The target is a glyoxalase from Kocuria. The site on it is a patch where helices lie beside a strand and its neighbouring loops, mixing small hydrophobic side chains with charged ones and exposed backbone. The binder is a nanobody of 120 residues, and numbering runs sequentially along each chain rather than by an antibody scheme. All structures here are computer models, and all effects on binding are predicted from them, not measured.

Target sequence: MGVRLSRTTVSALDPCAQARWWHRLLGWPLGGQCRPGDTECWLESPEGFRLLFFSEGVREPKGPAWNRLHLDLRPDEGGTCEEEVARAVELGAEVVDDRRGTDSWVVLADPEGNEFCILGA

Starting nanobody: QVQLQESGGGLVQAGGSLRLSCAASGSTSSIKNMGWYRQAPGKQRELVAAISRRGNAVYANSVKGRFTISRDNAANTVYLQMNSLKPEDTAVYYCNVQRLLPDGDVIKYWGQGTQVTVSS

Predicted starting complex, target first:
Amino acid sequence: MGVRLSRTTVSALDPCAQARWWHRLLGWPLGGQCRPGDTECWLESPEGFRLLFFSEGVREPKGPAWNRLHLDLRPDEGGTCEEEVARAVELGAEVVDDRRGTDSWVVLADPEGNEFCILGA
Amino acid sequence: QVQLQESGGGLVQAGGSLRLSCAASGSTSSIKNMGWYRQAPGKQRELVAAISRRGNAVYANSVKGRFTISRDNAANTVYLQMNSLKPEDTAVYYCNVQRLLPDGDVIKYWGQGTQVTVSS
């Protein structure tokens, strides 16, 4: 008996906008029909990992406390943390904490304020 | 429709300082990130520094510790204080402002560019 990881679900005020933004950052194709107003939208990695955004029960924006679970991302082979941080900023990610002086990662936030990291290669 | 007015470039000796400024006007209520990019001849444009609405900043490794970005949200103005300038900082510097659209797209606005030249 047991369970297996099926997907990660993130609460979102606007699942379509969140899924489309993460699609631009991750390059993962959108699942199903991701239309404005849908209560859920997702994207799926080539390995089958699914990231789903869901609006049911969501009444307020994320607050100032960091989310307790977040994604850690690494540059693909041949890329650098500096390059990927610059790309994320161009897509509209907000910088939360640039820790490359003492560590090797940058904390950023997505459009709804969810923190994630871009790590060293 | 955001209009950008840049100022502060020029010629300076190595070790010197300059301060760039860029004021945004027009549809400014949805502005998120503001920043500075630079482009040297024959090179691709690169991010120098960006600052979020809340004041959190990121810097290119080559300028960290020497440059400081700041913004005045009431004036919709972003500044770049450039200290300890080196000849390799010579480039055209472009102000960049981002508006976030409801669908998650970002509209980017660019200044006309201001030349910074650092002589040895």

At the outset, the nanobody's CDR1 and CDR2 lie against the target's Ala93 to Asp98, while CDR3 meets the target's helical residues Arg24, Glu90 and Leu91. Framework residues reach the target's Glu82, Ala86 and Asp98. Every mutation is made in the nanobody, on the best design so far, called the incumbent.

The first design has serine in place of Asn33 in CDR1, with arginine in place of Asn56 and serine in place of Ala57 in CDR2. Its predicted affinity declines sharply. In the starting design, which remains the incumbent, the two asparagines hydrogen-bond to the target backbone at Ala93 and Val95, respectively. Disturbing these bonds may be the cost, but the variant cannot be placed reliably and no single mutation can be blamed.

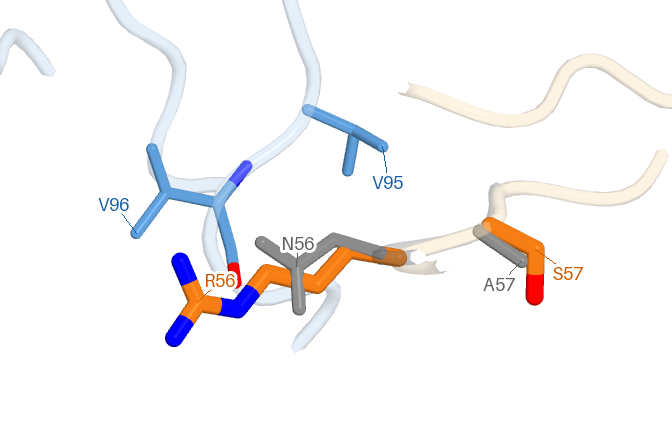
Arginine in place of Asn56 and serine in place of Ala57 near the target's Val95 and Val96, with old side chains gray, new ones orange and target residues blue. Each close-up shows one of several predicted models, with close polar atoms joined by dashes; only those that persist from model to model count as bonds in the text.

With asparagine in place of Lys108 in CDR3, the binder is predicted to outperform the incumbent. Lysine forms a salt bridge with the target's Glu90, whereas asparagine hydrogen-bonds to that residue's backbone. Elsewhere, binder Val106 gains packing on the target's Gly92, and binder Gly104 loses a backbone bond to Arg24. An exposed salt bridge competes with water, so a short neutral side chain may seat the loop better. This design becomes the incumbent.

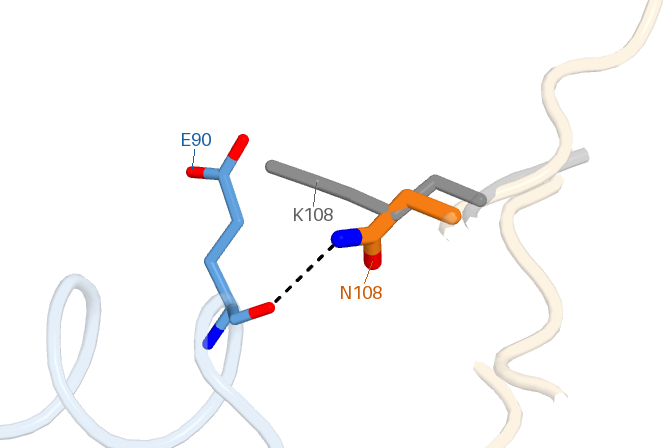
Asparagine in place of Lys108, beside the target's Glu90.

Phenylalanine in place of Tyr59 in CDR2, tryptophan in place of Asp105 in CDR3 and arginine in place of Asn108 are together expected to weaken binding. Where their predecessors make only glancing contact, phenylalanine bonds through its backbone to the target's Arg100 and tryptophan packs on Arg24. Arginine restores a salt bridge with Glu90, but binder residues 108 and Gln98 both lose their bonds to its backbone. Those losses may outweigh the gains, and the incumbent stays.

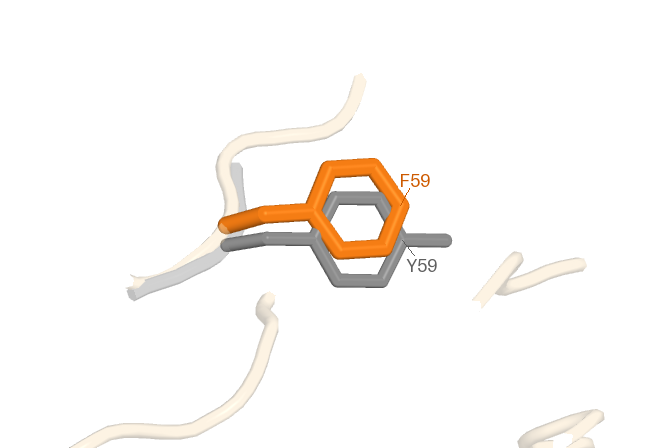
Phenylalanine in place of Tyr59, with no target residue near enough to draw.

For proline in place of Val106 in CDR3, modelled binding is on par with that of the incumbent. Packing shifts from the target's Gly92 to the adjacent Leu91, apparently an even trade between compact nonpolar residues. Valine is retained.

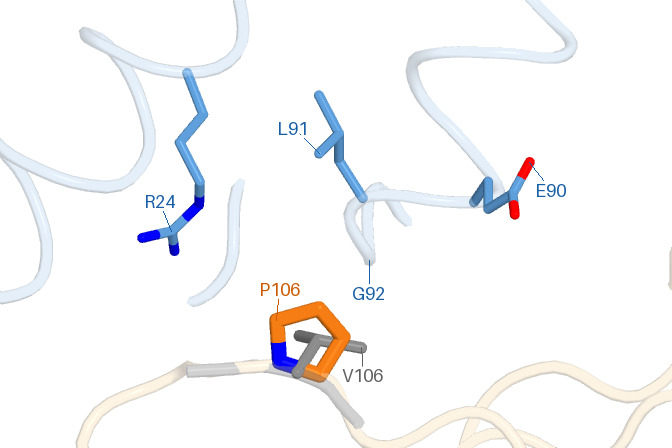
Proline in place of Val106, with the target's Arg24, Glu90, Leu91 and Gly92.

For the variant with glutamate in place of Ser52 in CDR2, predicted affinity declines. Serine rests against the target's Glu94, and glutamate keeps that contact while bringing two negative charges together. Binder Lys32 gains a salt bridge to Glu94, but Val58 loses its packing on the target's Asp98. Repulsion is the likely cause, and serine stays.

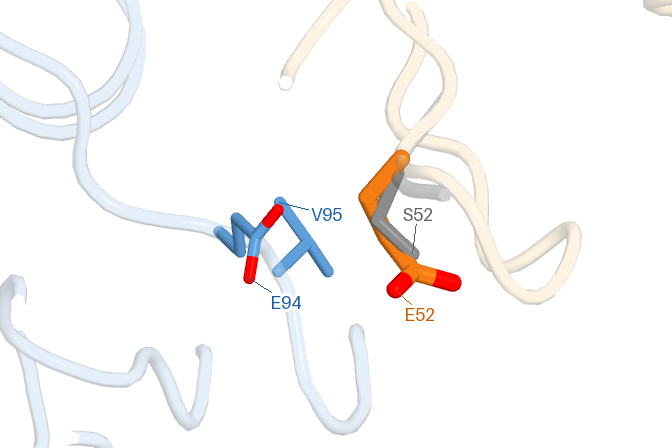
Glutamate in place of Ser52, near the target's Glu94 and Val95.

With aspartate in place of Ser52, the binder is predicted to fall far below the incumbent and is set aside. No dependable pose emerges, so the contacts cannot show why it fares worse than glutamate. An acid beside the target's Glu94 is again the probable liability.

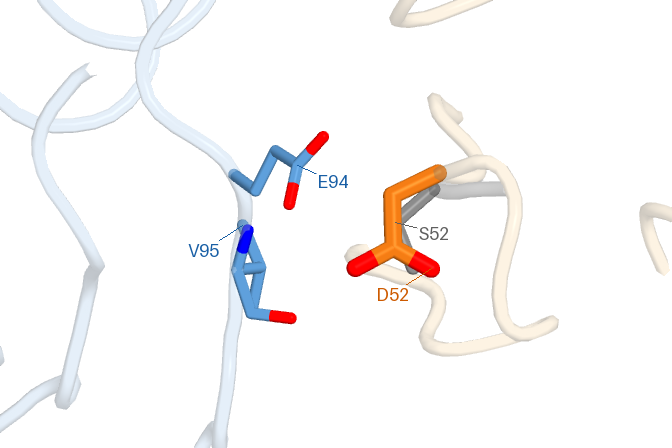
Aspartate in place of Ser52, near the target's Glu94 and Val95.

Lysine in place of Tyr59 is expected to leave binding essentially as it is. Both residues only graze the target's Asp98 and Arg100, so the new charge finds no firm partner. The incumbent keeps its tyrosine.

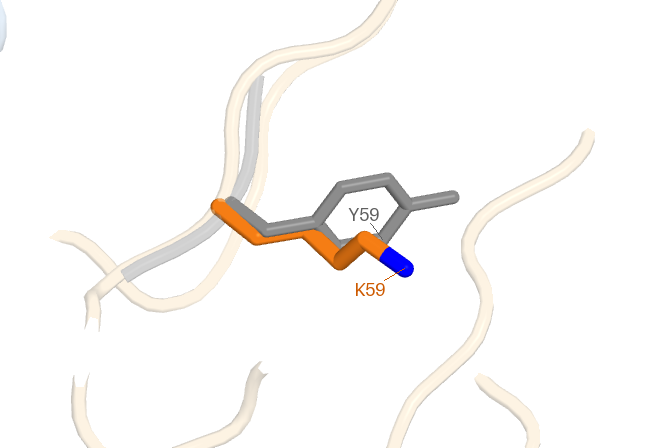
Lysine in place of Tyr59, with no target residue within drawing range.

The next design combines asparagine in place of Lys32 in CDR1, leucine in place of Val58 in CDR2 and alanine in place of Val106. Its modelled binding is stronger than the incumbent's. Lys32 has no steady partner, whereas asparagine bonds to the target backbone at Gly92. Leucine keeps valine's contacts with the target's Val95 and Asp98 and also reaches Val85, and alanine packs on Leu91 instead of Gly92. Binder Asn33 and Leu100 gain packing on the target's Val89 and Pro111, respectively. A closer overall fit is plausible, though the credit cannot be divided. All three mutations pass into the new incumbent.

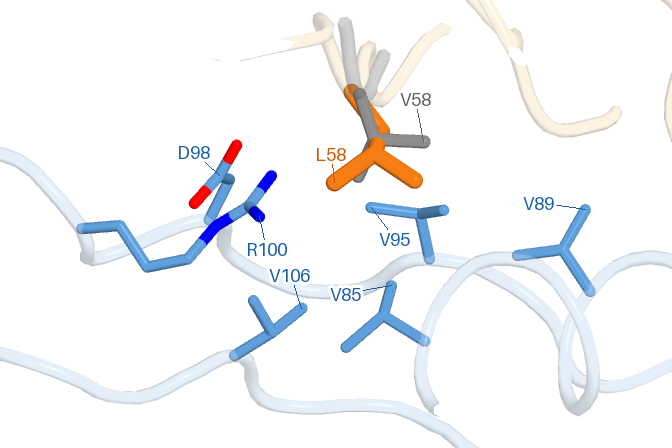
Leucine in place of Val58, among target residues including Val85, Val89, Val95 and Asp98.

With glycine in place of Ser52, serine in place of Asn56 and arginine in place of Asn108, predicted affinity declines. Glycine gives up serine's hydrogen bond and packing with the target's Glu94, and the backbone bond from position 56 moves from the target's Val95 to Val96. Arginine again trades the bond to Glu90's backbone for a salt bridge, while binder Ala106 leaves Leu91. New backbone-mediated bonds from binder Asn33 and Arg53 seem not to compensate, and the incumbent stands.

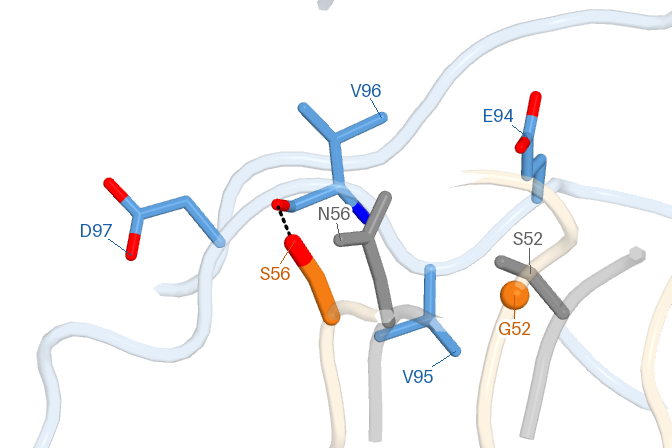
Serine in place of Asn56 and glycine in place of Ser52, along the target's Glu94 to Asp97.

Given alanine in place of Gly104 in CDR3, the binder is predicted to outperform the incumbent. Glycine merely brushes the target, whereas alanine packs against its Ala17, Trp21 and Pro111 and forms a backbone hydrogen bond with Arg24. The added methyl group probably fills a small hydrophobic hollow, and may also steady the loop. This becomes the incumbent.

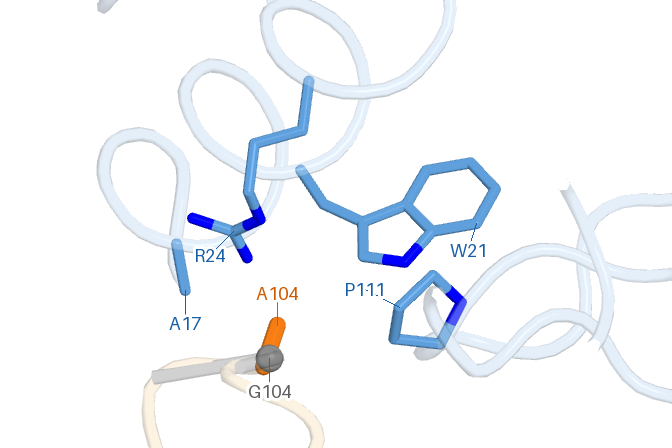
Alanine in place of Gly104, with the target's Ala17, Trp21, Arg24 and Pro111.

Leucine in place of Tyr59 is expected to leave binding about the same. In this comparison both residues bond to the target's Arg100 through their own backbone, which needs no particular side chain. Binder Arg53 gains a backbone bond to the target's Glu94 without evident benefit, and tyrosine remains.

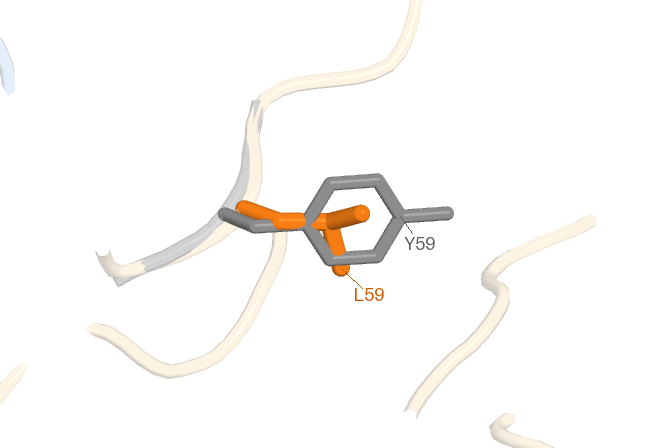
Leucine in place of Tyr59, with no target residue close enough to appear.

For tyrosine in place of both Ser52 and Leu58, with glutamate in place of Asp105, modelled binding is far weaker than the incumbent's. The tyrosines add hydrogen bonds, from position 52 to the target backbone at Ala93 and Val95 and from 58 to Arg100, while position 105 still scarcely meets Arg24. However, binder Asn33 loses its hold on the target's Val89 and Ala93. The bulky rings may displace CDR1, and the design is dropped.

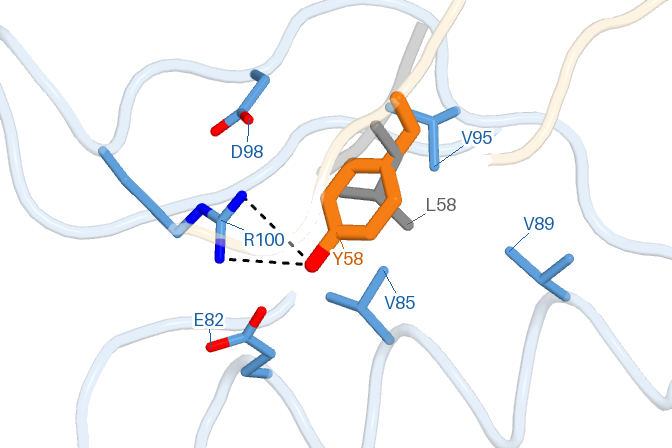
Tyrosine in place of Leu58, with target residues including Val85, Val95, Asp98 and Arg100.

With glycine in place of Asp103, serine in place of Ala104 and tyrosine in place of Asn108, all in CDR3, predicted affinity falls steeply. Position 103 makes little contact either way, and tyrosine keeps the bond to the target's Glu90 backbone while adding one to Leu91. Serine, though, holds none of alanine's contacts, and binder Ala106 loses its packing on Leu91. A hydroxyl may suit the hollow by Trp21 poorly, although that mutation is not isolated. The incumbent is unchanged.

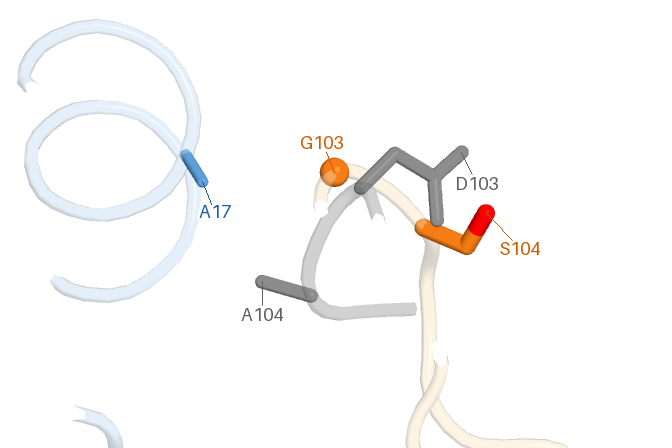
Serine in place of Ala104 and glycine in place of Asp103 near the target's Ala17, with the old binder laid onto the new pose.

Carrying aspartate in place of Ser52, tyrosine in place of Ala104 and glycine in place of Ala106, the binder is predicted to fall far short of the incumbent and is discarded. It has no trustworthy pose. Tyrosine may overfill the hollow, and glycine lacks the methyl that meets the target's Leu91, but aspartate alone already produced a similar loss.

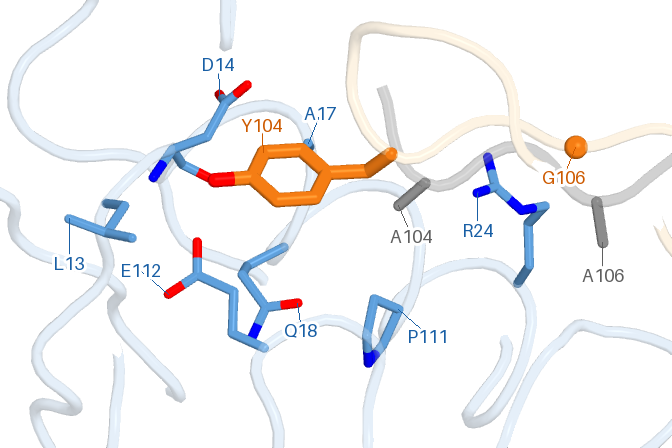
Tyrosine in place of Ala104 and glycine in place of Ala106, laid onto the earlier design's pose near target residues including Ala17, Arg24 and Pro111.

Arginine in place of Leu58 is expected to weaken binding greatly. Leucine packs on the target's Val85, Val95 and Asp98, whereas the variant finds no convincing placement. A long, charged side chain presumably fits badly between the valines, despite the nearby acid. Leucine is kept.

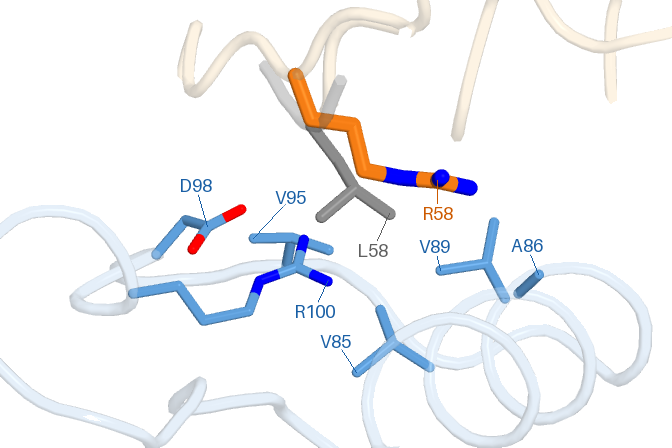
Arginine in place of Leu58, with target residues including Val85, Val95, Asp98 and Arg100.

For asparagine in place of Ser52, valine in place of Ala57 and serine in place of Asp105, modelled binding is much weaker than the incumbent's. Asparagine keeps the packing on the target's Glu94 and adds a bond to the Val95 backbone, while the other two positions stay peripheral. The contacts do not account for the loss, and the incumbent holds.

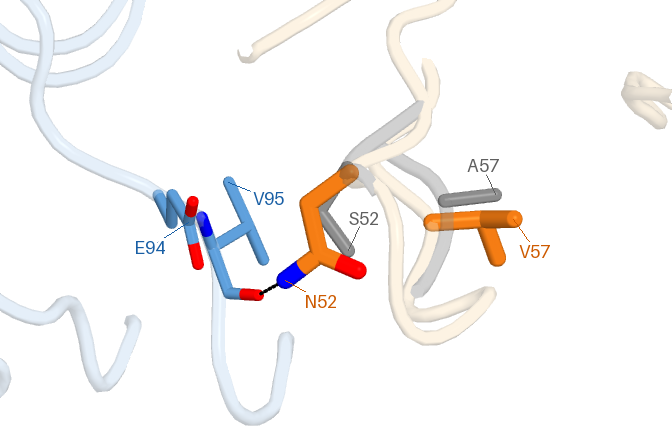
Asparagine in place of Ser52 and valine in place of Ala57, near the target's Glu94 and Val95.

The best design overall therefore carries Asn32, Leu58, Ala104, Ala106 and Asn108. It has a confidently modelled interface and is predicted to bind far better than the starting nanobody.

Final nanobody: QVQLQESGGGLVQAGGSLRLSCAASGSTSSINNMGWYRQAPGKQRELVAAISRRGNALYANSVKGRFTISRDNAANTVYLQMNSLKPEDTAVYYCNVQRLLPDADAINYWGQGTQVTVSS

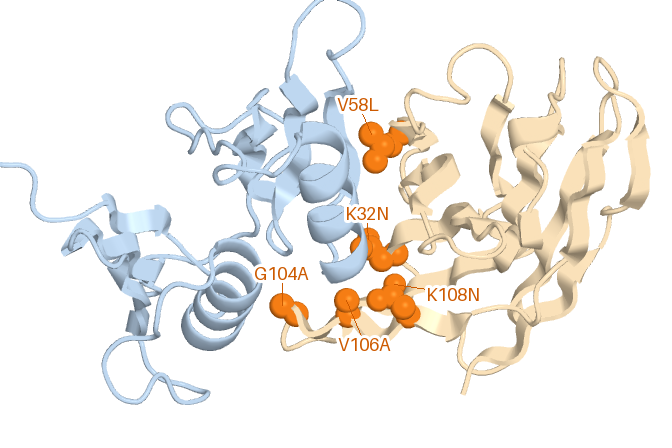
The final complex, with the target pale blue, the binder pale orange and the side chains that differ from the start as orange spheres.

The predictions favor short, neutral polar side chains that bond to this target's exposed backbone from Val89 to Val96, as the binder's Asn32, Asn33, Asn56, Gln98 and Asn108 do. They also favor nonpolar groups of modest size: alanine at 104 against the target's Ala17, Trp21 and Pro111, leucine at 58 against Val85 and Val95, and a compact residue at 106 near Leu91. Binder Asn61 and Lys64 keep their links to the target's Glu82 and Asp98, and Arg54 pairs with Glu94, though none is tested by mutation. Position 59 tolerates lysine or leucine, while serine remains the preferred residue at 52.

The clearest things to avoid, by prediction, are an acid at 52 and arginine at 58. Designs with bulky rings at 52, 58 or 104, serine at 104 or arginine at 108 also fare poorly, though always in combination with other mutations. On this surface, close fit and backbone hydrogen bonds appear to count for more than an extra salt bridge.